# Reading a nanobody interface on an LRRNT domain-containing protein

A phenylalanine, with an isoleucine and leucines nearby, gives a hydrophobic character to a stretch of loops on the target, an LRRNT domain-containing protein from Euteleostomi. The binder is a nanobody, numbered sequentially rather than by an antibody scheme. All structures and binding effects here are computed, not measured, and may be mistaken.

Target: MFVLEGLVLCALLGGAGAQSCPSQCSCSGTAVDCHGQSLRSVPRNIPRNAERLDLNANNLTKITKADFAGLKNLRVLQLMENKISSIERGAFQDLRELERL

Starting nanobody: DVQLQASGGGSVQAGGSLRLSCVASQNISRFNALGWYRQVPGSQRERVALIIFGLTYYAGSVEGRFTISRDNAKNSIYLQMNNLKPEDSAVYYCRAISSESYWGQGTQVTVSS

The two are predicted to dock like this:
Amino acid sequence: MFVLEGLVLCALLGGAGAQSCPSQCSCSGTAVDCHGQSLRSVPRNIPRNAERLDLNANNLTKITKADFAGLKNLRVLQLMENKISSIERGAFQDLRELERL
Amino acid sequence: DVQLQASGGGSVQAGGSLRLSCVASQNISRFNALGWYRQVPGSQRERVALIIFGLTYYAGSVEGRFTISRDNAKNSIYLQMNNLKPEDSAVYYCRAISSESYWGQGTQVTVSS
Repeated sequence: MFVLEGLVLCALLGGAGAQSCPSQCSCSGTAVDCHGQSLRSVPRNIPRNAERLDLNANNLTKITKADFAGLKNLRVLQLMENKISSIERGAFQDLRELERL
Repeated sequence: DVQLQASGGGSVQAGGSLRLSCVASQNISRFNALGWYRQVPGSQRERVALIIFGLTYYAGSVEGRFTISRDNAKNSIYLQMNNLKPEDSAVYYCRAISSESYWGQGTQVTVSS
């Protein structure tokens, strides 16, 4: 069975073809590791089934209400070592399963 | 290592008020989020109110009636519940979230019609 060339490249990233993974992050199962990537904003294409999201040690300054929208399964969110100075109202509204922050 | 002691529950008639209190064994300023949750037997716990990074969130069913607050000097979290309805009857739990999550024991709220 042959596989499309773009799909082969994504398969080396732990099956990213089955779920989107931000280019500056590593995804494994439901864990999304974006730590230490000099990010200035939260990636938009975080997998909707994510249960763990590591954004530690980036350059985030603002958390918008779109940043975590739809991440209803998120249990662990790590935001330490950033430059966050503003958080929009509603930014954490969908994080109803959150256990660690 | 962190203990949360919830109190203030009881029985009240519809339209009444109650104030729940939760006292932490450590300085509550160390937590990134503080909240109140409730559970009816046979259902999952639902988030009622949350303070997270200075912002507050309420379940739609309680917005305008319930107010979460904190008093850092007393290491306490409060839930003021006004205009109570029978559907507000549940066991209420306080919660503190940092790198770990801590729960208080429940306090029963019963609202009779």

At the start, the nanobody's CDR2 lies against target I87, F92 and Q93, CDR1 meets target L101, and CDR3 runs along target L98 to L101. Every swap is made in the nanobody, on the running best.

## Trial 1: F53V

F53 in CDR2 packs against target I87, F92 and L101. With valine there, predicted binding is reduced. No reliable pose emerges, perhaps because valine is too short to span that hydrophobic patch.

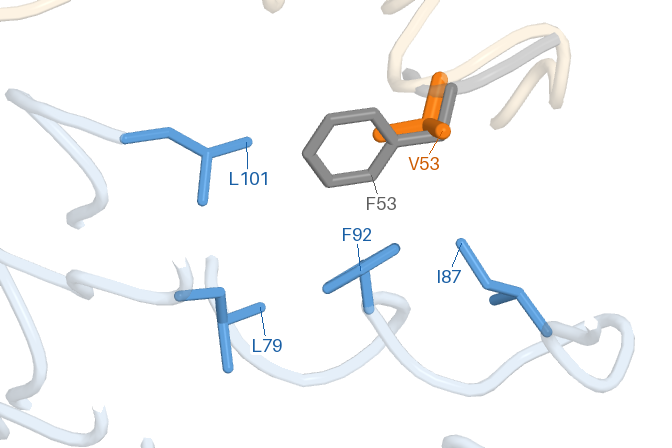
F53V near target I87, F92 and L101, with the old side chain gray, the new one orange and the target blue. Here and below, any dashes link polar atoms that lie close in one sampled model; some don't hold up in repeat predictions, and the text doesn't count them.

## Trial 2: Y57A and I97D

Y57 in CDR2 hydrogen-bonds to the target backbone from G90 to F92 and rests on G90, F92 and Q93. I97 in CDR3 contacts target R100 and L101. The pair reduces predicted binding and leaves the pose uncertain. Lost packing is plausible, but neither swap can be singled out.

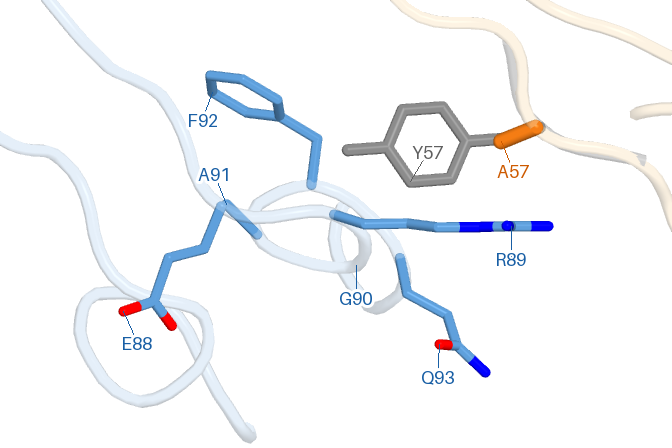
Y57A near target G90 to Q93, overlaid on the earlier pose.

## Trial 3: L55K

L55 in CDR2 leans on target I87. Predicted binding is reduced with lysine, and the model cannot place the nanobody confidently. A positive charge may sit poorly beside hydrophobic I87 and the target's R89.

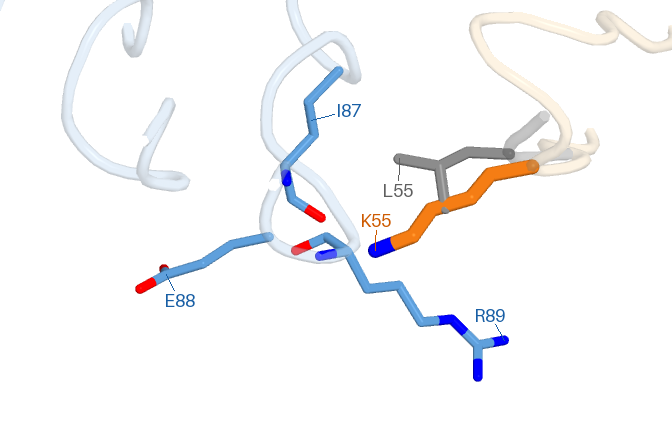
L55K near target I87, E88 and R89, overlaid on the earlier pose.

## Trial 4: Y57V

This swap replaces the tyrosine lying along target G90 to Q93. Predicted binding is improved, and V57 is carried forward. Valine touches only Q93, but the nanobody's framework R47 gains a hydrogen bond to the backbone of target L95, and its Y58 backbone bonds to target Q93. The smaller side chain probably lets these neighbors settle against the loop.

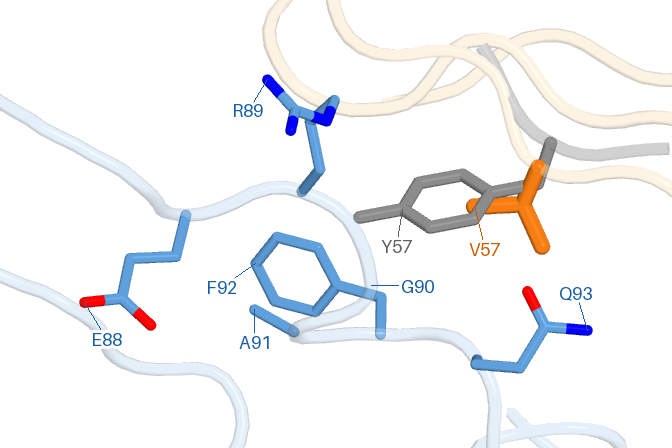
Y57V near target G90 to Q93.

## Trial 5: F53L

Leucine replaces the ring that contacts target I87, F92 and L101. Predicted binding is greatly reduced, with no dependable pose. In these surroundings, leucine may not fill the space the ring leaves.

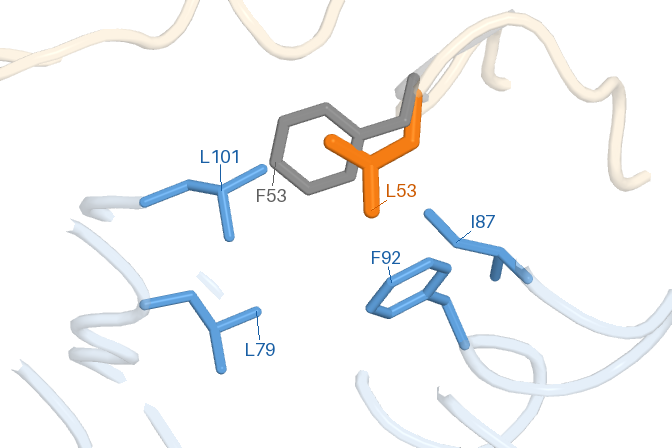
F53L near target I87, F92 and L101, overlaid on the earlier pose.

## Trial 6: N32V and A33M

In CDR1, N32 packs on target L101 and hydrogen-bonds to its backbone, while A33 only grazes it. Together the swaps sharply reduce predicted binding, and no clear pose remains. Valine cannot make that side-chain bond and methionine adds bulk, so either could be responsible.

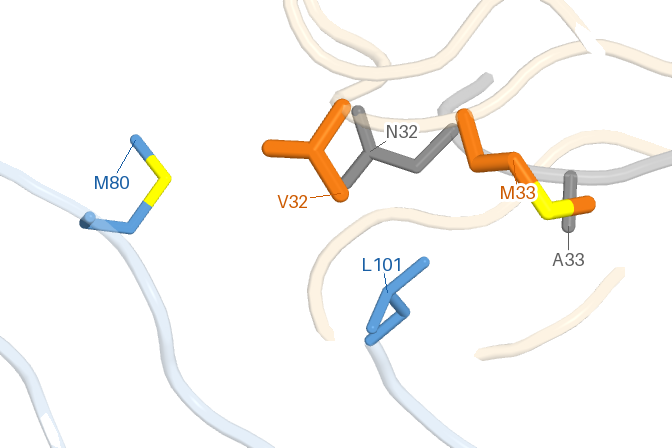
N32V and A33M near target M80 and L101.

## Trial 7: Y58F

Y58 in CDR2 reaches target Q93 through a backbone hydrogen bond. Removing its hydroxyl improves predicted binding, so F58 joins the running best. The bond persists, and nanobody I52 loses touch with target L101. These contacts do not explain the gain.

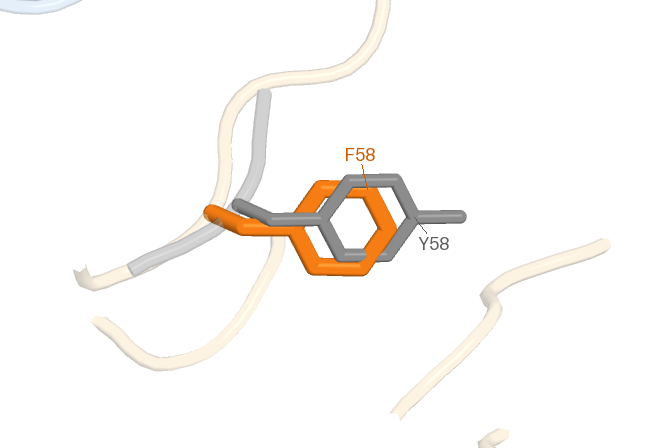
Y58F, with no target residue close enough to draw.

## Trial 8: L55Q

Glutamine replaces the leucine resting on target I87. Predicted binding is essentially unchanged, and L55 stays. Q55 still packs on I87 and adds a hydrogen bond to its backbone, which may just offset the cost of taking an amide out of water.

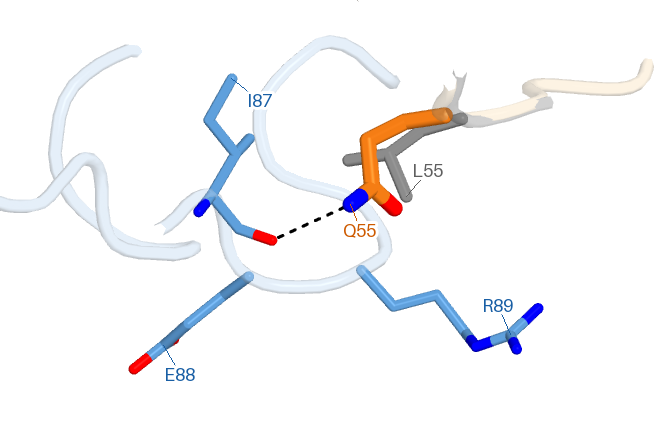
L55Q near target I87, E88 and R89.

## Trial 9: A33P

A33 makes only glancing contact with target L101. Proline brings a large reduction in predicted binding and an unresolved pose. It restricts the backbone and removes an NH, so it may distort CDR1 beside N32.

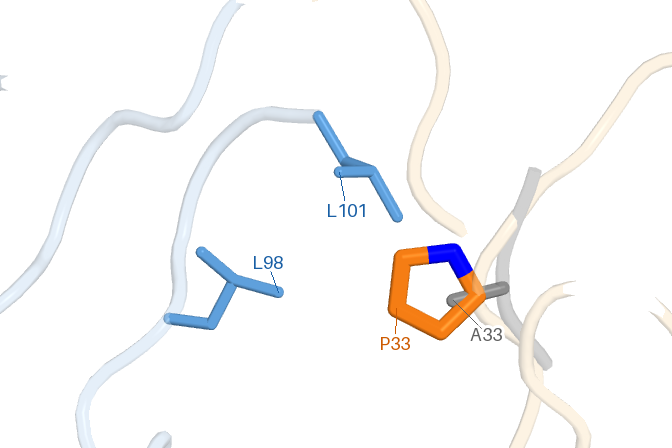
A33P near target L98 and L101, overlaid on the earlier pose.

## Trial 10: N32F

N32 both touches target L101 and bonds to its backbone. With phenylalanine, predicted binding is strongly reduced. The pose is unreliable, and the likely cause is a bulky ring that cannot replace the amide's hydrogen bond.

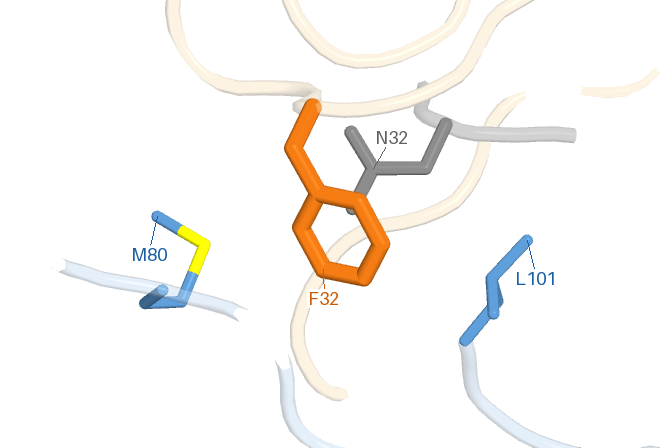
N32F near target M80 and L101.

## Trial 11: N32A and S99G

N32 holds the backbone of target L101, while S99 in CDR3 brushes target R100 and L101. Predicted binding is much reduced. A32 still packs on L101 but loses the hydrogen bond, and G99 gains a backbone-to-backbone bond with L101. The missing amide fits the other results at position 32, though glycine's flexibility could also contribute.

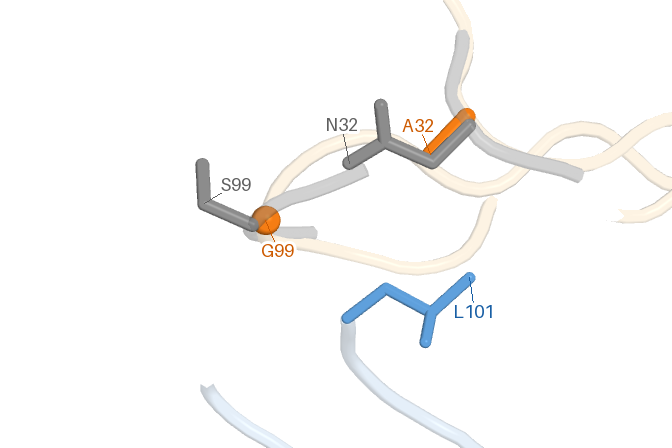
N32A and S99G near target L101.

## Trial 12: S99P and E100W

In the running best, CDR3's S99 skims target R100 and L101, and E100 scarcely reaches target E99. The pair greatly reduces predicted binding. W100 packs on target R100 and nanobody I97 regains target L101, while the backbone bond to L101 shifts from nanobody S98 to P99. CDR3 may be forced into a less favorable shape, by either swap or both.

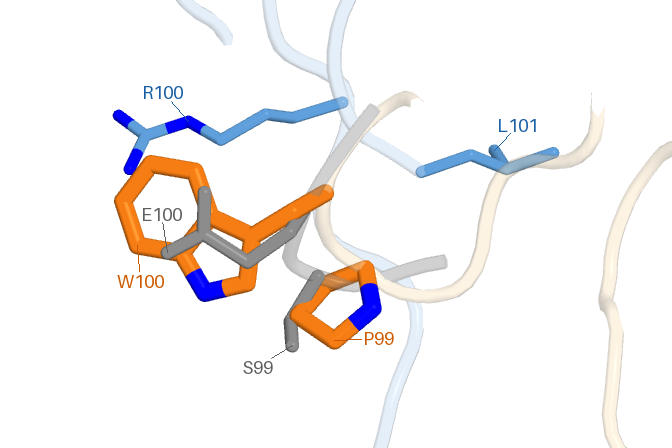
S99P and E100W near target R100 and L101.

## Trial 13: I97Y

I97 now rests on target R100. Tyrosine reduces predicted binding. It spreads over target E99, R100 and L101, nanobody A33 packs on L101, and nanobody Q44 bonds to target R96 and E97. However, N32 stops packing on target L101, F53 leaves target I87, and R47 loses its bond to target Q93. The ring seems to shift the nanobody off its established contacts.

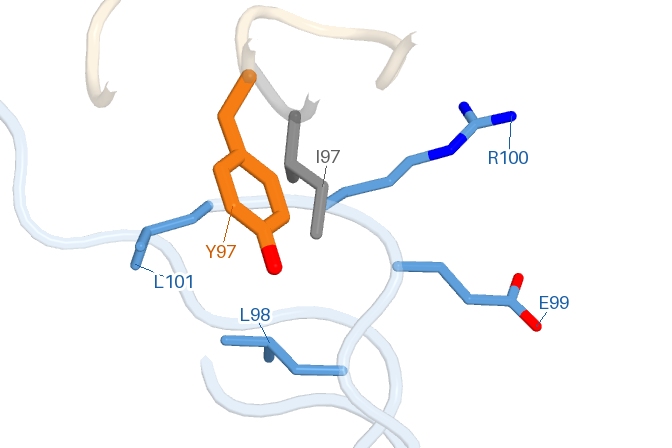
I97Y near target L98 to L101.

## Trial 14: I97G

Glycine removes the side chain lying on target R100. Predicted binding is sharply reduced, and no convincing pose is found. Lost packing and a floppier CDR3 are both plausible causes.

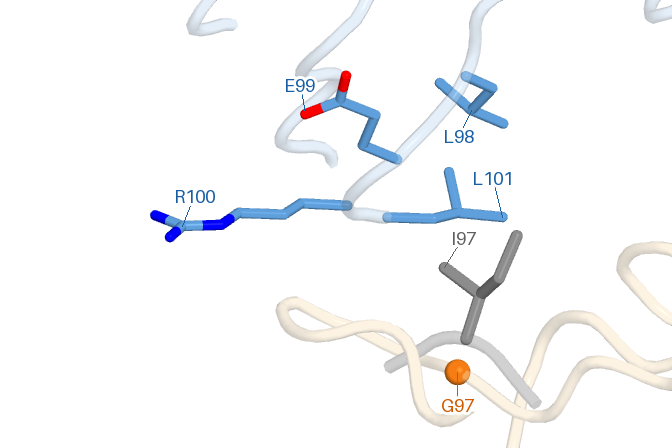
I97G near target L98 to L101, overlaid on the earlier pose.

## Trial 15: F53L and L55Q

F53 covers target I87, F92 and L101, and L55 touches I87. With both swapped, predicted binding is improved, and the pair is kept. L53 retains the ring's partners, while Q55 bonds to the backbone of I87 and packs on both I87 and F92.

Separately, L55Q is neutral and F53L is very costly. The smaller leucine may let glutamine reach F92, with glutamine anchoring the loop in return. The lone F53L trial precedes Y58F, however, so that difference could matter too.

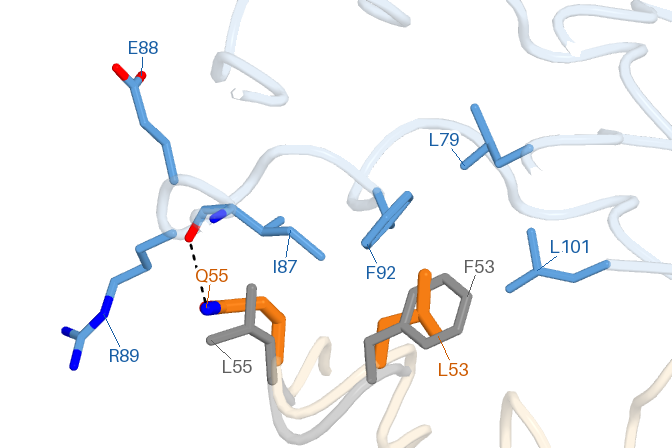
F53L and L55Q near target I87, F92 and L101.

## Trial 16: L53E

L53 sits among target I87, F92 and L101. Glutamate causes a large reduction in predicted binding, leaving no trustworthy pose. Burying a carboxylate against hydrophobic side chains is probably too expensive.

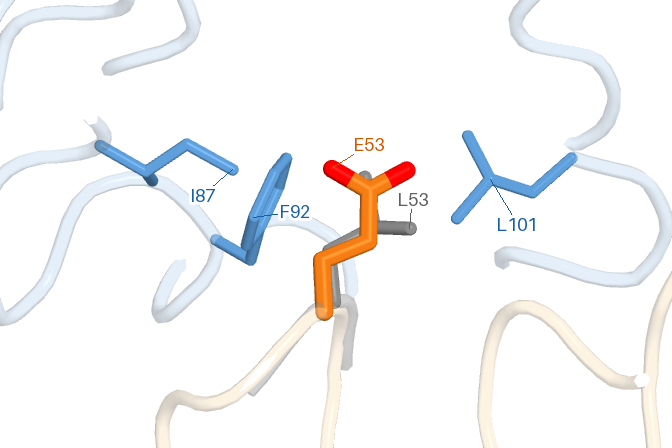
L53E near target I87, F92 and L101, overlaid on the earlier pose.

## Trial 17: I52L

I52 in CDR2 packs against target F92. Predicted binding is greatly reduced by its isomer, leucine. L52 still touches F92, so the contacts offer no explanation, though isoleucine's branching near the backbone may help shape CDR2.

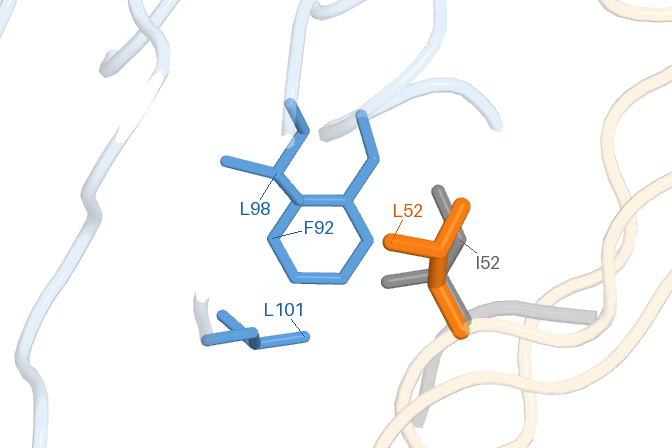
I52L near target F92, L98 and L101.

## Trial 18: Q55M

Q55 bonds to the backbone of target I87 and packs on I87 and F92. Methionine leaves predicted binding much reduced. It touches target I87 and R89 but loses both F92 and the hydrogen bond, suggesting that the amide matters alongside L53.

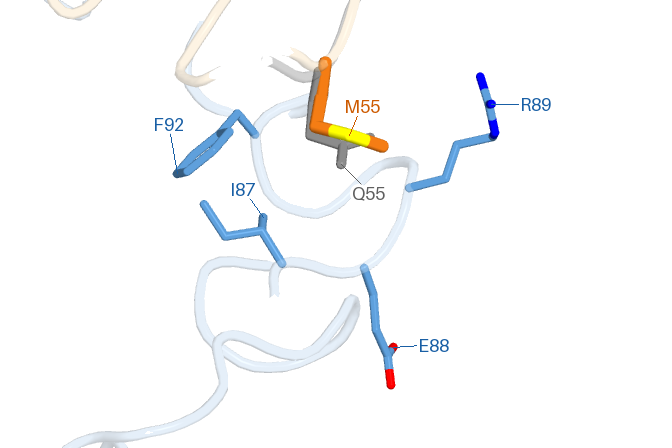
Q55M near target I87, R89 and F92.

## The resulting design

The overall best comes from trial 15 and carries F53L, L55Q, V57 from Y57V, and F58 from Y58F. Its predicted binding is greatly improved over the start, and its modelled interface is confident.

Final nanobody: DVQLQASGGGSVQAGGSLRLSCVASQNISRFNALGWYRQVPGSQRERVALIILGQTVFAGSVEGRFTISRDNAKNSIYLQMNNLKPEDSAVYYCRAISSESYWGQGTQVTVSS

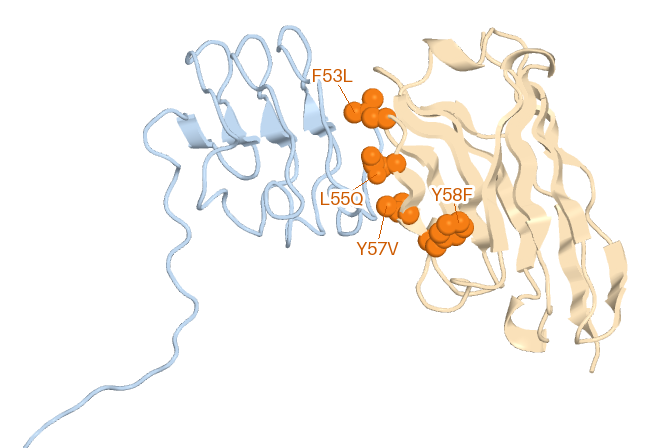
The final complex, with the target pale blue, the nanobody pale orange and the changed side chains as orange spheres.

## What this target wants

The predictions favor hydrophobic cover for target I87, F92 and L101, supplied by isoleucine at nanobody position 52 and leucine at 53, paired with glutamine at 55. Nearby, they prefer valine to tyrosine at 57 and phenylalanine to tyrosine at 58. At 97, isoleucine against target R100 fares better than glycine or tyrosine.

Hydrogen bonds to the target's backbone surround this patch. Nanobody N32 and S98 reach L101, Q55 reaches I87, R47 reaches F92 and Q93, and R95 reaches L98. The amides at 32 and 55 look worth keeping, while R47, R95 and S98 are never swapped.

The predictions discourage glutamate at 53, lysine at 55, proline at 33, and added bulk that displaces existing contacts. They also show that even conservative swaps can be costly, so positions 53 and 55 are best judged together.